# Nanobody binding to a Bacteroidota carboxymuconolactone decarboxylase family protein

Target sequence: MNNNSLQTFVDEAPEVQKAYAEFIKSLIADKGLDNKTKQLIYIGMKMIADDERAVKMHVLMAKNTGATRDEVKTTVLLGLSVIGMKAVSKYLPLVLESFDEN

Starting nanobody, numbered sequentially along the chain: QVQLQESGGGLVQAGGSLRLSCAASGRTDSLFFMGWFRQAPGKEREFVTAIFYNGEVLNYADSVKGRFTISRDNAKNTAYLQMNSLKPEDTAVYYCAGSLDFFGGYEEDYVYWGQGTQVTVSS

Here is the predicted structure of the unmutated complex.
Amino acid sequence: MNNNSLQTFVDEAPEVQKAYAEFIKSLIADKGLDNKTKQLIYIGMKMIADDERAVKMHVLMAKNTGATRDEVKTTVLLGLSVIGMKAVSKYLPLVLESFDEN
Amino acid sequence: QVQLQESGGGLVQAGGSLRLSCAASGRTDSLFFMGWFRQAPGKEREFVTAIFYNGEVLNYADSVKGRFTISRDNAKNTAYLQMNSLKPEDTAVYYCAGSLDFFGGYEEDYVYWGQGTQVTVSS
Repeated sequence: MNNNSLQTFVDEAPEVQKAYAEFIKSLIADKGLDNKTKQLIYIGMKMIADDERAVKMHVLMAKNTGATRDEVKTTVLLGLSVIGMKAVSKYLPLVLESFDEN
Repeated sequence: QVQLQESGGGLVQAGGSLRLSCAASGRTDSLFFMGWFRQAPGKEREFVTAIFYNGEVLNYADSVKGRFTISRDNAKNTAYLQMNSLKPEDTAVYYCAGSLDFFGGYEEDYVYWGQGTQVTVSS
């Protein structure tokens, strides 16, 4: 979801948007996994979805919650078994550059 | 249905400090990030910093790291930008912005915008 669609979402469906925001807050608050682990999982899921912007944001959030460079690297490397060489050719450099710049 | 109002801008000498405030009203319970952007004359608007609803700071632009501090008071629905050791290159219109998504690192993540407050740093 990009920023053009977020304004439309709010304008056209404010009550649905409000419910969606509360749903997301519930996921953030869920205690089944710590915040670092959730961010690493999101990096993996958004890489599979081929969403570069989301991957970069989750790398930043992972680092802010204590993820190491090796943890982020391994998260991306797991993608080799799912999406093949795209995990390495596209996402490994993207993710490591994002981690190092912050 | 969120309205953002900046305050605290003005003229200050280099080395001085200012504290900007951004008061949010309306449906503020949907704001995930509150952020600060700035636009110097003839330049594109740039990200300064943002703070998540739980109080975690996302990051600071490199040009302001160590000098600016963002904070948030959820009881007052207000974000603050403490600007210390100001330099002439900090001169800009400062905009408060609000995000409805857990993304807040880019300008396009922000749906609501204030009118801006001028900060002028004289040498």

All structures and binding effects described here were computed, not measured.

## CDR1, CDR2 and the flanks of CDR3

Y53R, in CDR2, ranked worse than the starting nanobody, which remained the template for further replacements. Neither could be placed reliably on the target, so contacts could not explain the cost of trading an aromatic ring for a positive charge.

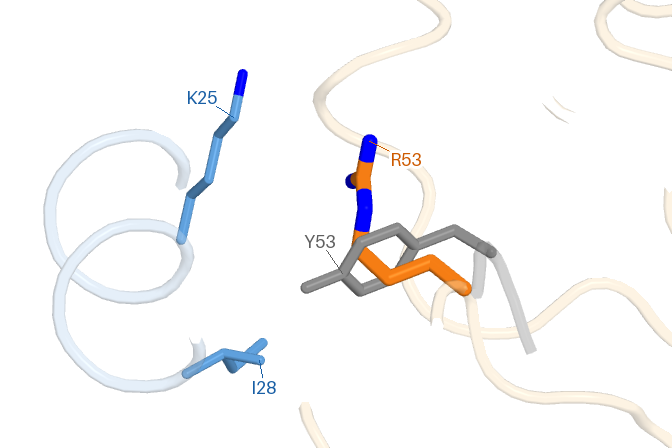
Y53R near target K25 and I28, with the old side chain gray, the new one orange and target residues blue. In every panel, a dashed line is a polar contact in that particular model; the text counts only contacts that most of the models share.

D29E+L100V, in CDR1 and CDR3, was predicted to bind more tightly and became the template. A credible binding pose now emerged: binder E29 lay against target K18 and made a backbone hydrogen bond with target K25, while binder V100 met the hydrophobic target residues L6 and V10. The longer acid, the smaller aliphatic side chain or both may have helped.

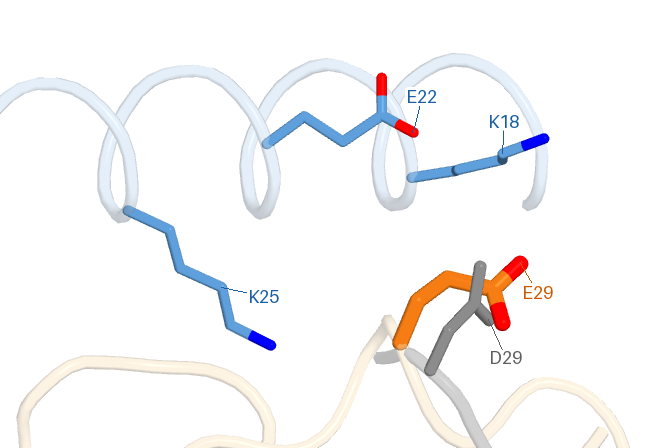
D29E beside target K18, E22 and K25.

With Y53L+V100T, computed binding went down. In the template, Y53 rested on target K25 and I28, and V100 on target L6 and V10; the mutant had no dependable pose. Losing the ring or putting a hydroxyl against a hydrophobic patch could each have been responsible.

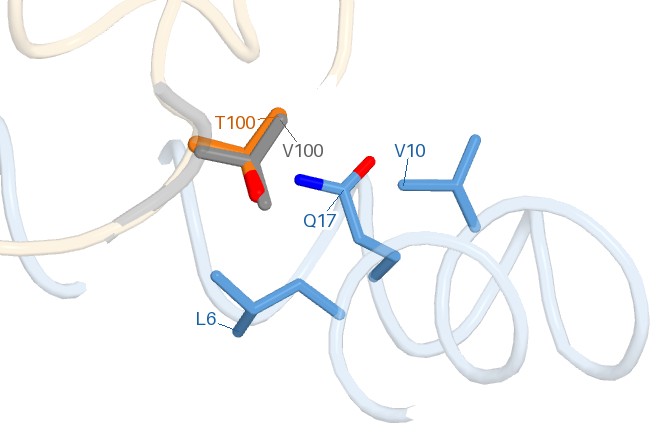
V100T with target L6, V10 and Q17.

F52N, in CDR2, ranked worse. Binder F52 had covered target I28 and M61, whereas the small, polar asparagine found no lasting partner. Other contacts shifted too, and binder V57 lost its backbone hydrogen bond with target N64. The ring probably served as a hydrophobic anchor.

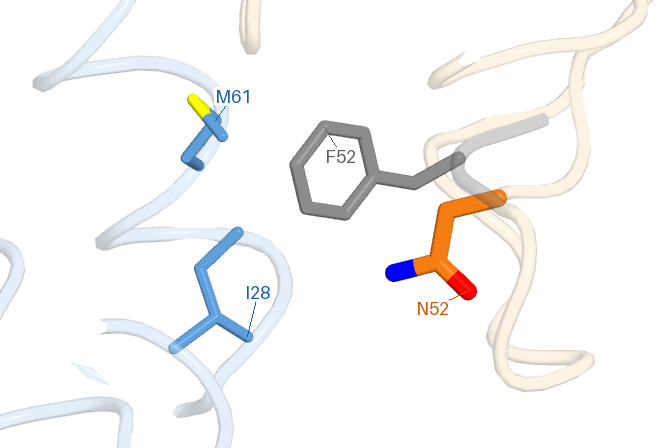
F52N facing target I28 and M61.

E29D+Y110L was predicted to bind more weakly. Binder E29 had contacted target K18 and K25, and Y110, in CDR3, had made a backbone hydrogen bond with target N4. The mutant's placement was uncertain, and the return to the shorter acid could not be separated from the loss of the tyrosine.

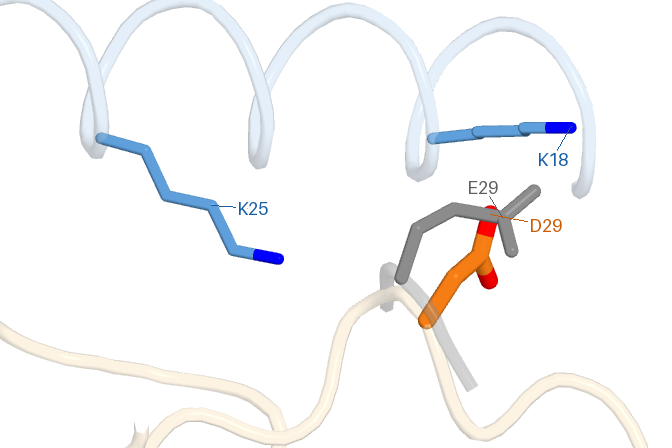
E29D near target K18 and K25.

S30Y+Y53R ranked far worse. It removed the serine that hydrogen-bonded to target Q17 and the ring that lay on target K25 and I28, leaving no reliable pose. Y53R had already been unfavorable alone in the starting nanobody, and the bulk of tyrosine at binder position 30 may have added to the cost.

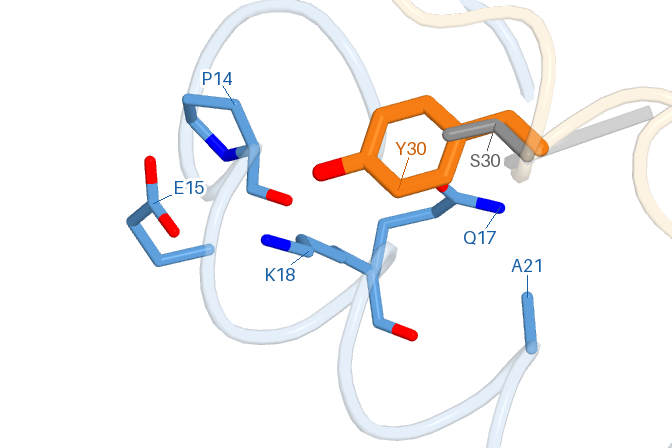
S30Y laid onto the template's pose, among target P14, E15, Q17, K18 and A21.

Computed binding went down for F32V+Y112K. F32, in CDR1, had spanned target A21, I24 and K25, while Y112, in CDR3, only grazed target V10. Losing the phenylalanine seemed the likelier cause, but the mutant could not be positioned with confidence and neither replacement was tested alone.

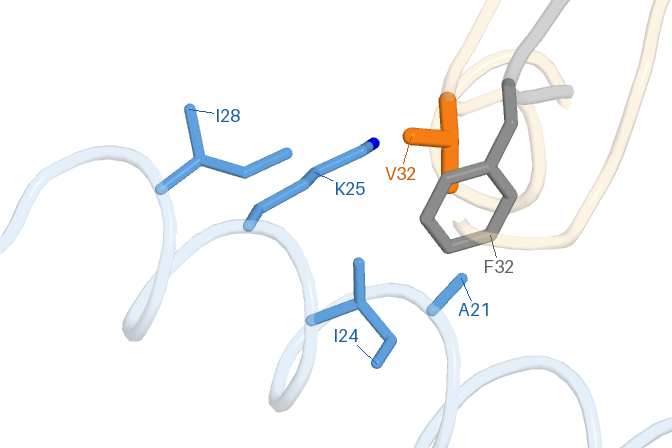
F32V against target A21, I24, K25 and I28.

Y53W+V100L ranked worse, so the template still carried only D29E+L100V. The tryptophan kept contact with target K25 but not I28, and the leucine met target L6 and V10 as valine had. Binder D101 also lost its hydrogen bond to target Y20, and binder F102 left target Y42. One or both larger side chains may have disturbed the seating of CDR3.

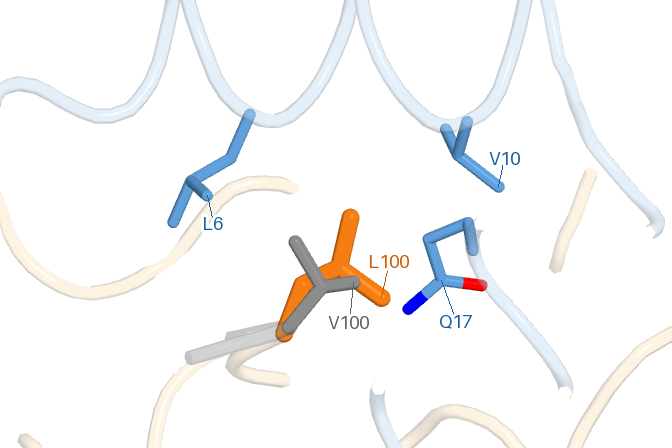
V100L beside target L6, V10 and Q17.

## Along CDR3

F103E was predicted to bind far more tightly and became the template. The phenylalanine had lain on target A54 and M57; glutamate instead formed a salt bridge with target K46 and a hydrogen bond to target H58. Satisfying these polar partners apparently outweighed the nearby negative charge of target D51 and the loss of the bond between binder D101 and target Y20. Elsewhere, binder E56, N59 and Y106 gained contacts with target N35, L60 and M57, respectively.

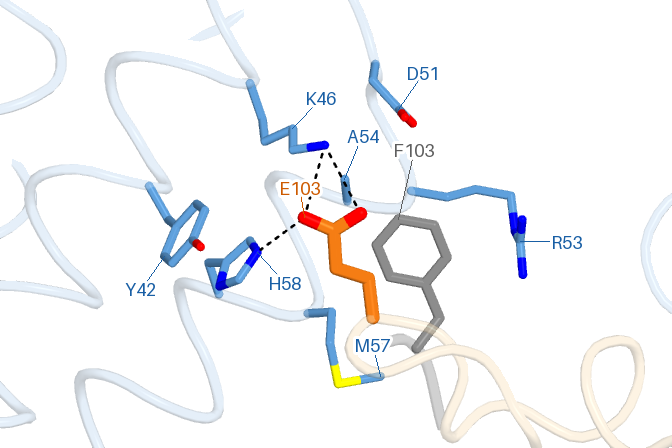
F103E among target K46, D51, A54, M57 and H58.

V111R ranked worse than this new template. Valine had sat against target L6 and Q7, whereas arginine hydrogen-bonded to Q7 but gave up L6. Binder S30 and L31 also lost backbone hydrogen bonds with the target. The new polar bond seemed a poor exchange for hydrophobic contact.

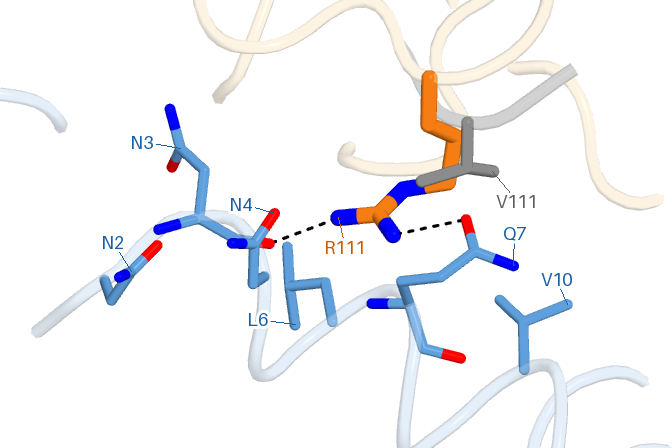
V111R near target L6, Q7 and V10.

With G105L, computed binding went down. Glycine had only brushed target M57, and leucine pressed against target K56 and M57. However, binder R27 lost its salt bridge with target E15, and binder F33 left target M61, suggesting that the added bulk shifted the nanobody at the expense of other contacts.

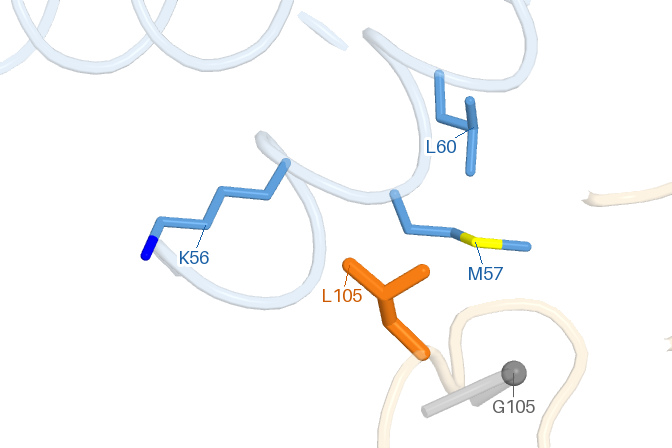
G105L with target K56, M57 and L60.

F102Y ranked better and was carried into the template. Phenylalanine had contacted target I24 and Y42. Tyrosine kept these, reached target I28, H58 and M61, and hydrogen-bonded to target Q39, so it appeared to suit a largely hydrophobic pocket with a polar partner for its hydroxyl. Binder D101 regained its bond to target Y20, and binder V100 added a backbone hydrogen bond with target Q17.

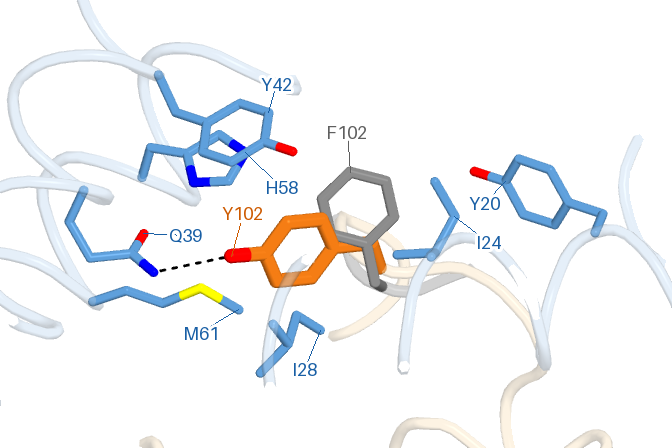
F102Y surrounded by target I24, I28, Q39, Y42, H58 and M61.

E103D was predicted to bind more weakly. Aspartate retained the salt bridge with target K46 and the hydrogen bond to target H58, and added a bond to target Y42. It nevertheless lost contact with target M57 and sat close to the like charge of target D51. The shorter side chain may have pulled the nanobody out of place, as binder S30 and V100 lost their backbone bonds with target Q17.

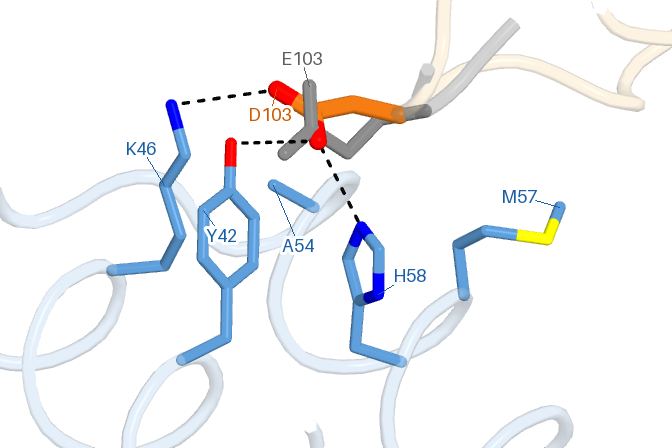
E103D among target Y42, K46, A54, M57 and H58.

Computed binding went down sharply with Y102L+E103I. Leucine retained only target I24 and Y42, and isoleucine only target A54, so the polar links to target Q39, K46 and H58 disappeared. Binder Y106 also lost its hydrogen bonds to the backbone of target R53 and M57. Purely aliphatic side chains seemed ill suited to this partly polar site, although each replacement's share was unknown.

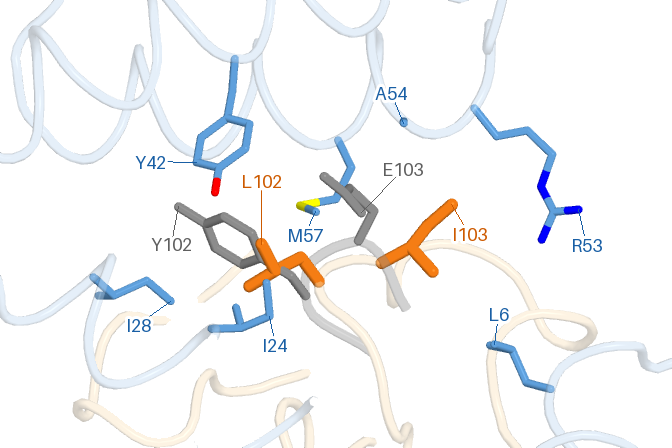
Y102L+E103I with target I24, I28, Y42, A54 and M57.

G105L, now made on the template containing Y102, again ranked worse. Leucine once more reached target K56 and M57, where glycine had made only marginal contact with M57. This time neighboring binder Y106 lost its bonds to the target backbone, and binder E103 left target M57. In both templates, making room for leucine appeared to cost more than it returned.

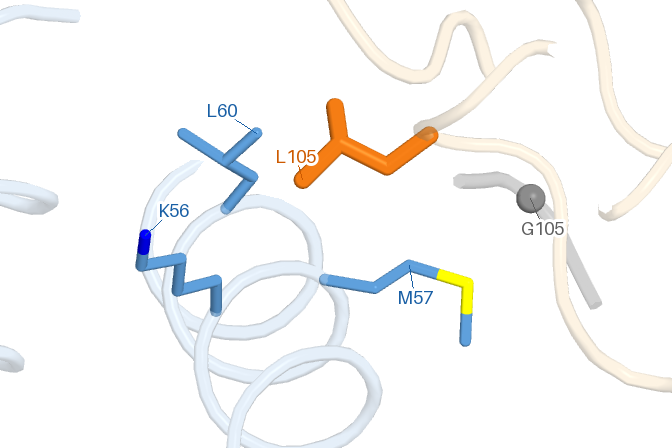
G105L near target K56, M57 and L60, with the template laid onto the mutant's pose.

## CDR1 and CDR3 near the target's N terminus

S30G left computed binding about the same, and the template kept serine. Glycine preserved the backbone hydrogen bond with target Q17 while losing the side-chain bond to it, which suggested that the serine hydroxyl contributed little.

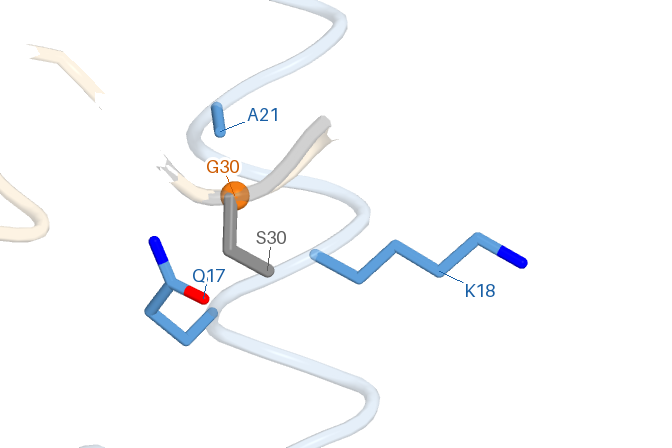
S30G beside target Q17, K18 and A21.

V111S was predicted to bind more weakly. Valine had nestled against target L6, Q7 and V10, whereas serine offered only a hydrogen bond to Q7. Binder S30 and V100 also lost their backbone bonds with target Q17. As with arginine, a polar group apparently could not substitute for hydrophobic cover.

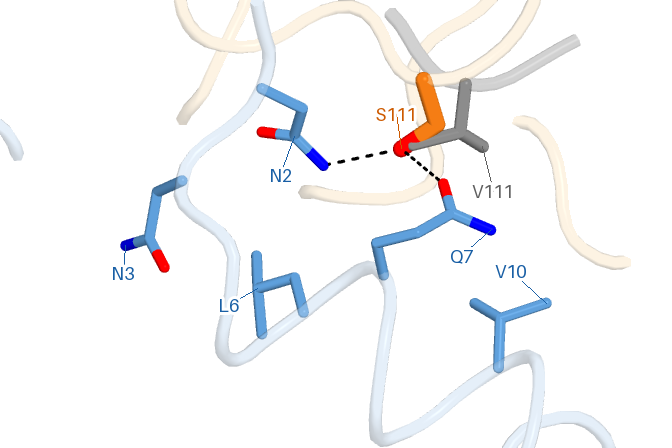
V111S near target L6, Q7 and V10.

## The whole interface

The best design carried D29E+L100V+F102Y+F103E. It ranked far better than the starting nanobody and had a confidently predicted interface.

Final sequence: QVQLQESGGGLVQAGGSLRLSCAASGRTESLFFMGWFRQAPGKEREFVTAIFYNGEVLNYADSVKGRFTISRDNAKNTAYLQMNSLKPEDTAVYYCAGSVDYEGGYEEDYVYWGQGTQVTVSS

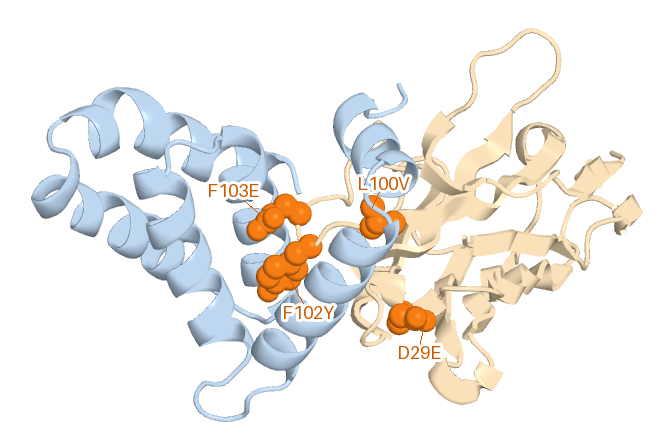
The final complex, with the target pale blue, the binder pale orange and the side chains that differ from the start as orange spheres.

The predictions favored a CDR3 that combined hydrophobic contact with well-placed polar groups. At binder position 103, glutamate paired with target K46 and H58 and outranked both phenylalanine and the shorter aspartate. At binder position 102, tyrosine supplied a ring against target I24, I28 and M61 and a hydroxyl for target Q39. Valines at binder positions 100 and 111 covered target L6 and V10, although the evidence for V100, like that for binder E29 beside target K18, came only from paired replacements.

Outside CDR3, the favored designs kept aromatic rings at binder positions 32, 52 and 53, over the target surface formed by A21, I24, K25, I28 and M61; single replacements supported this at binder positions 52 and 53. Binder position 30 tolerated glycine. The predictions argued against polar side chains at binder positions 52 and 111, arginine at 53, an aliphatic pair at 102 and 103, and the bulk of leucine in place of binder G105.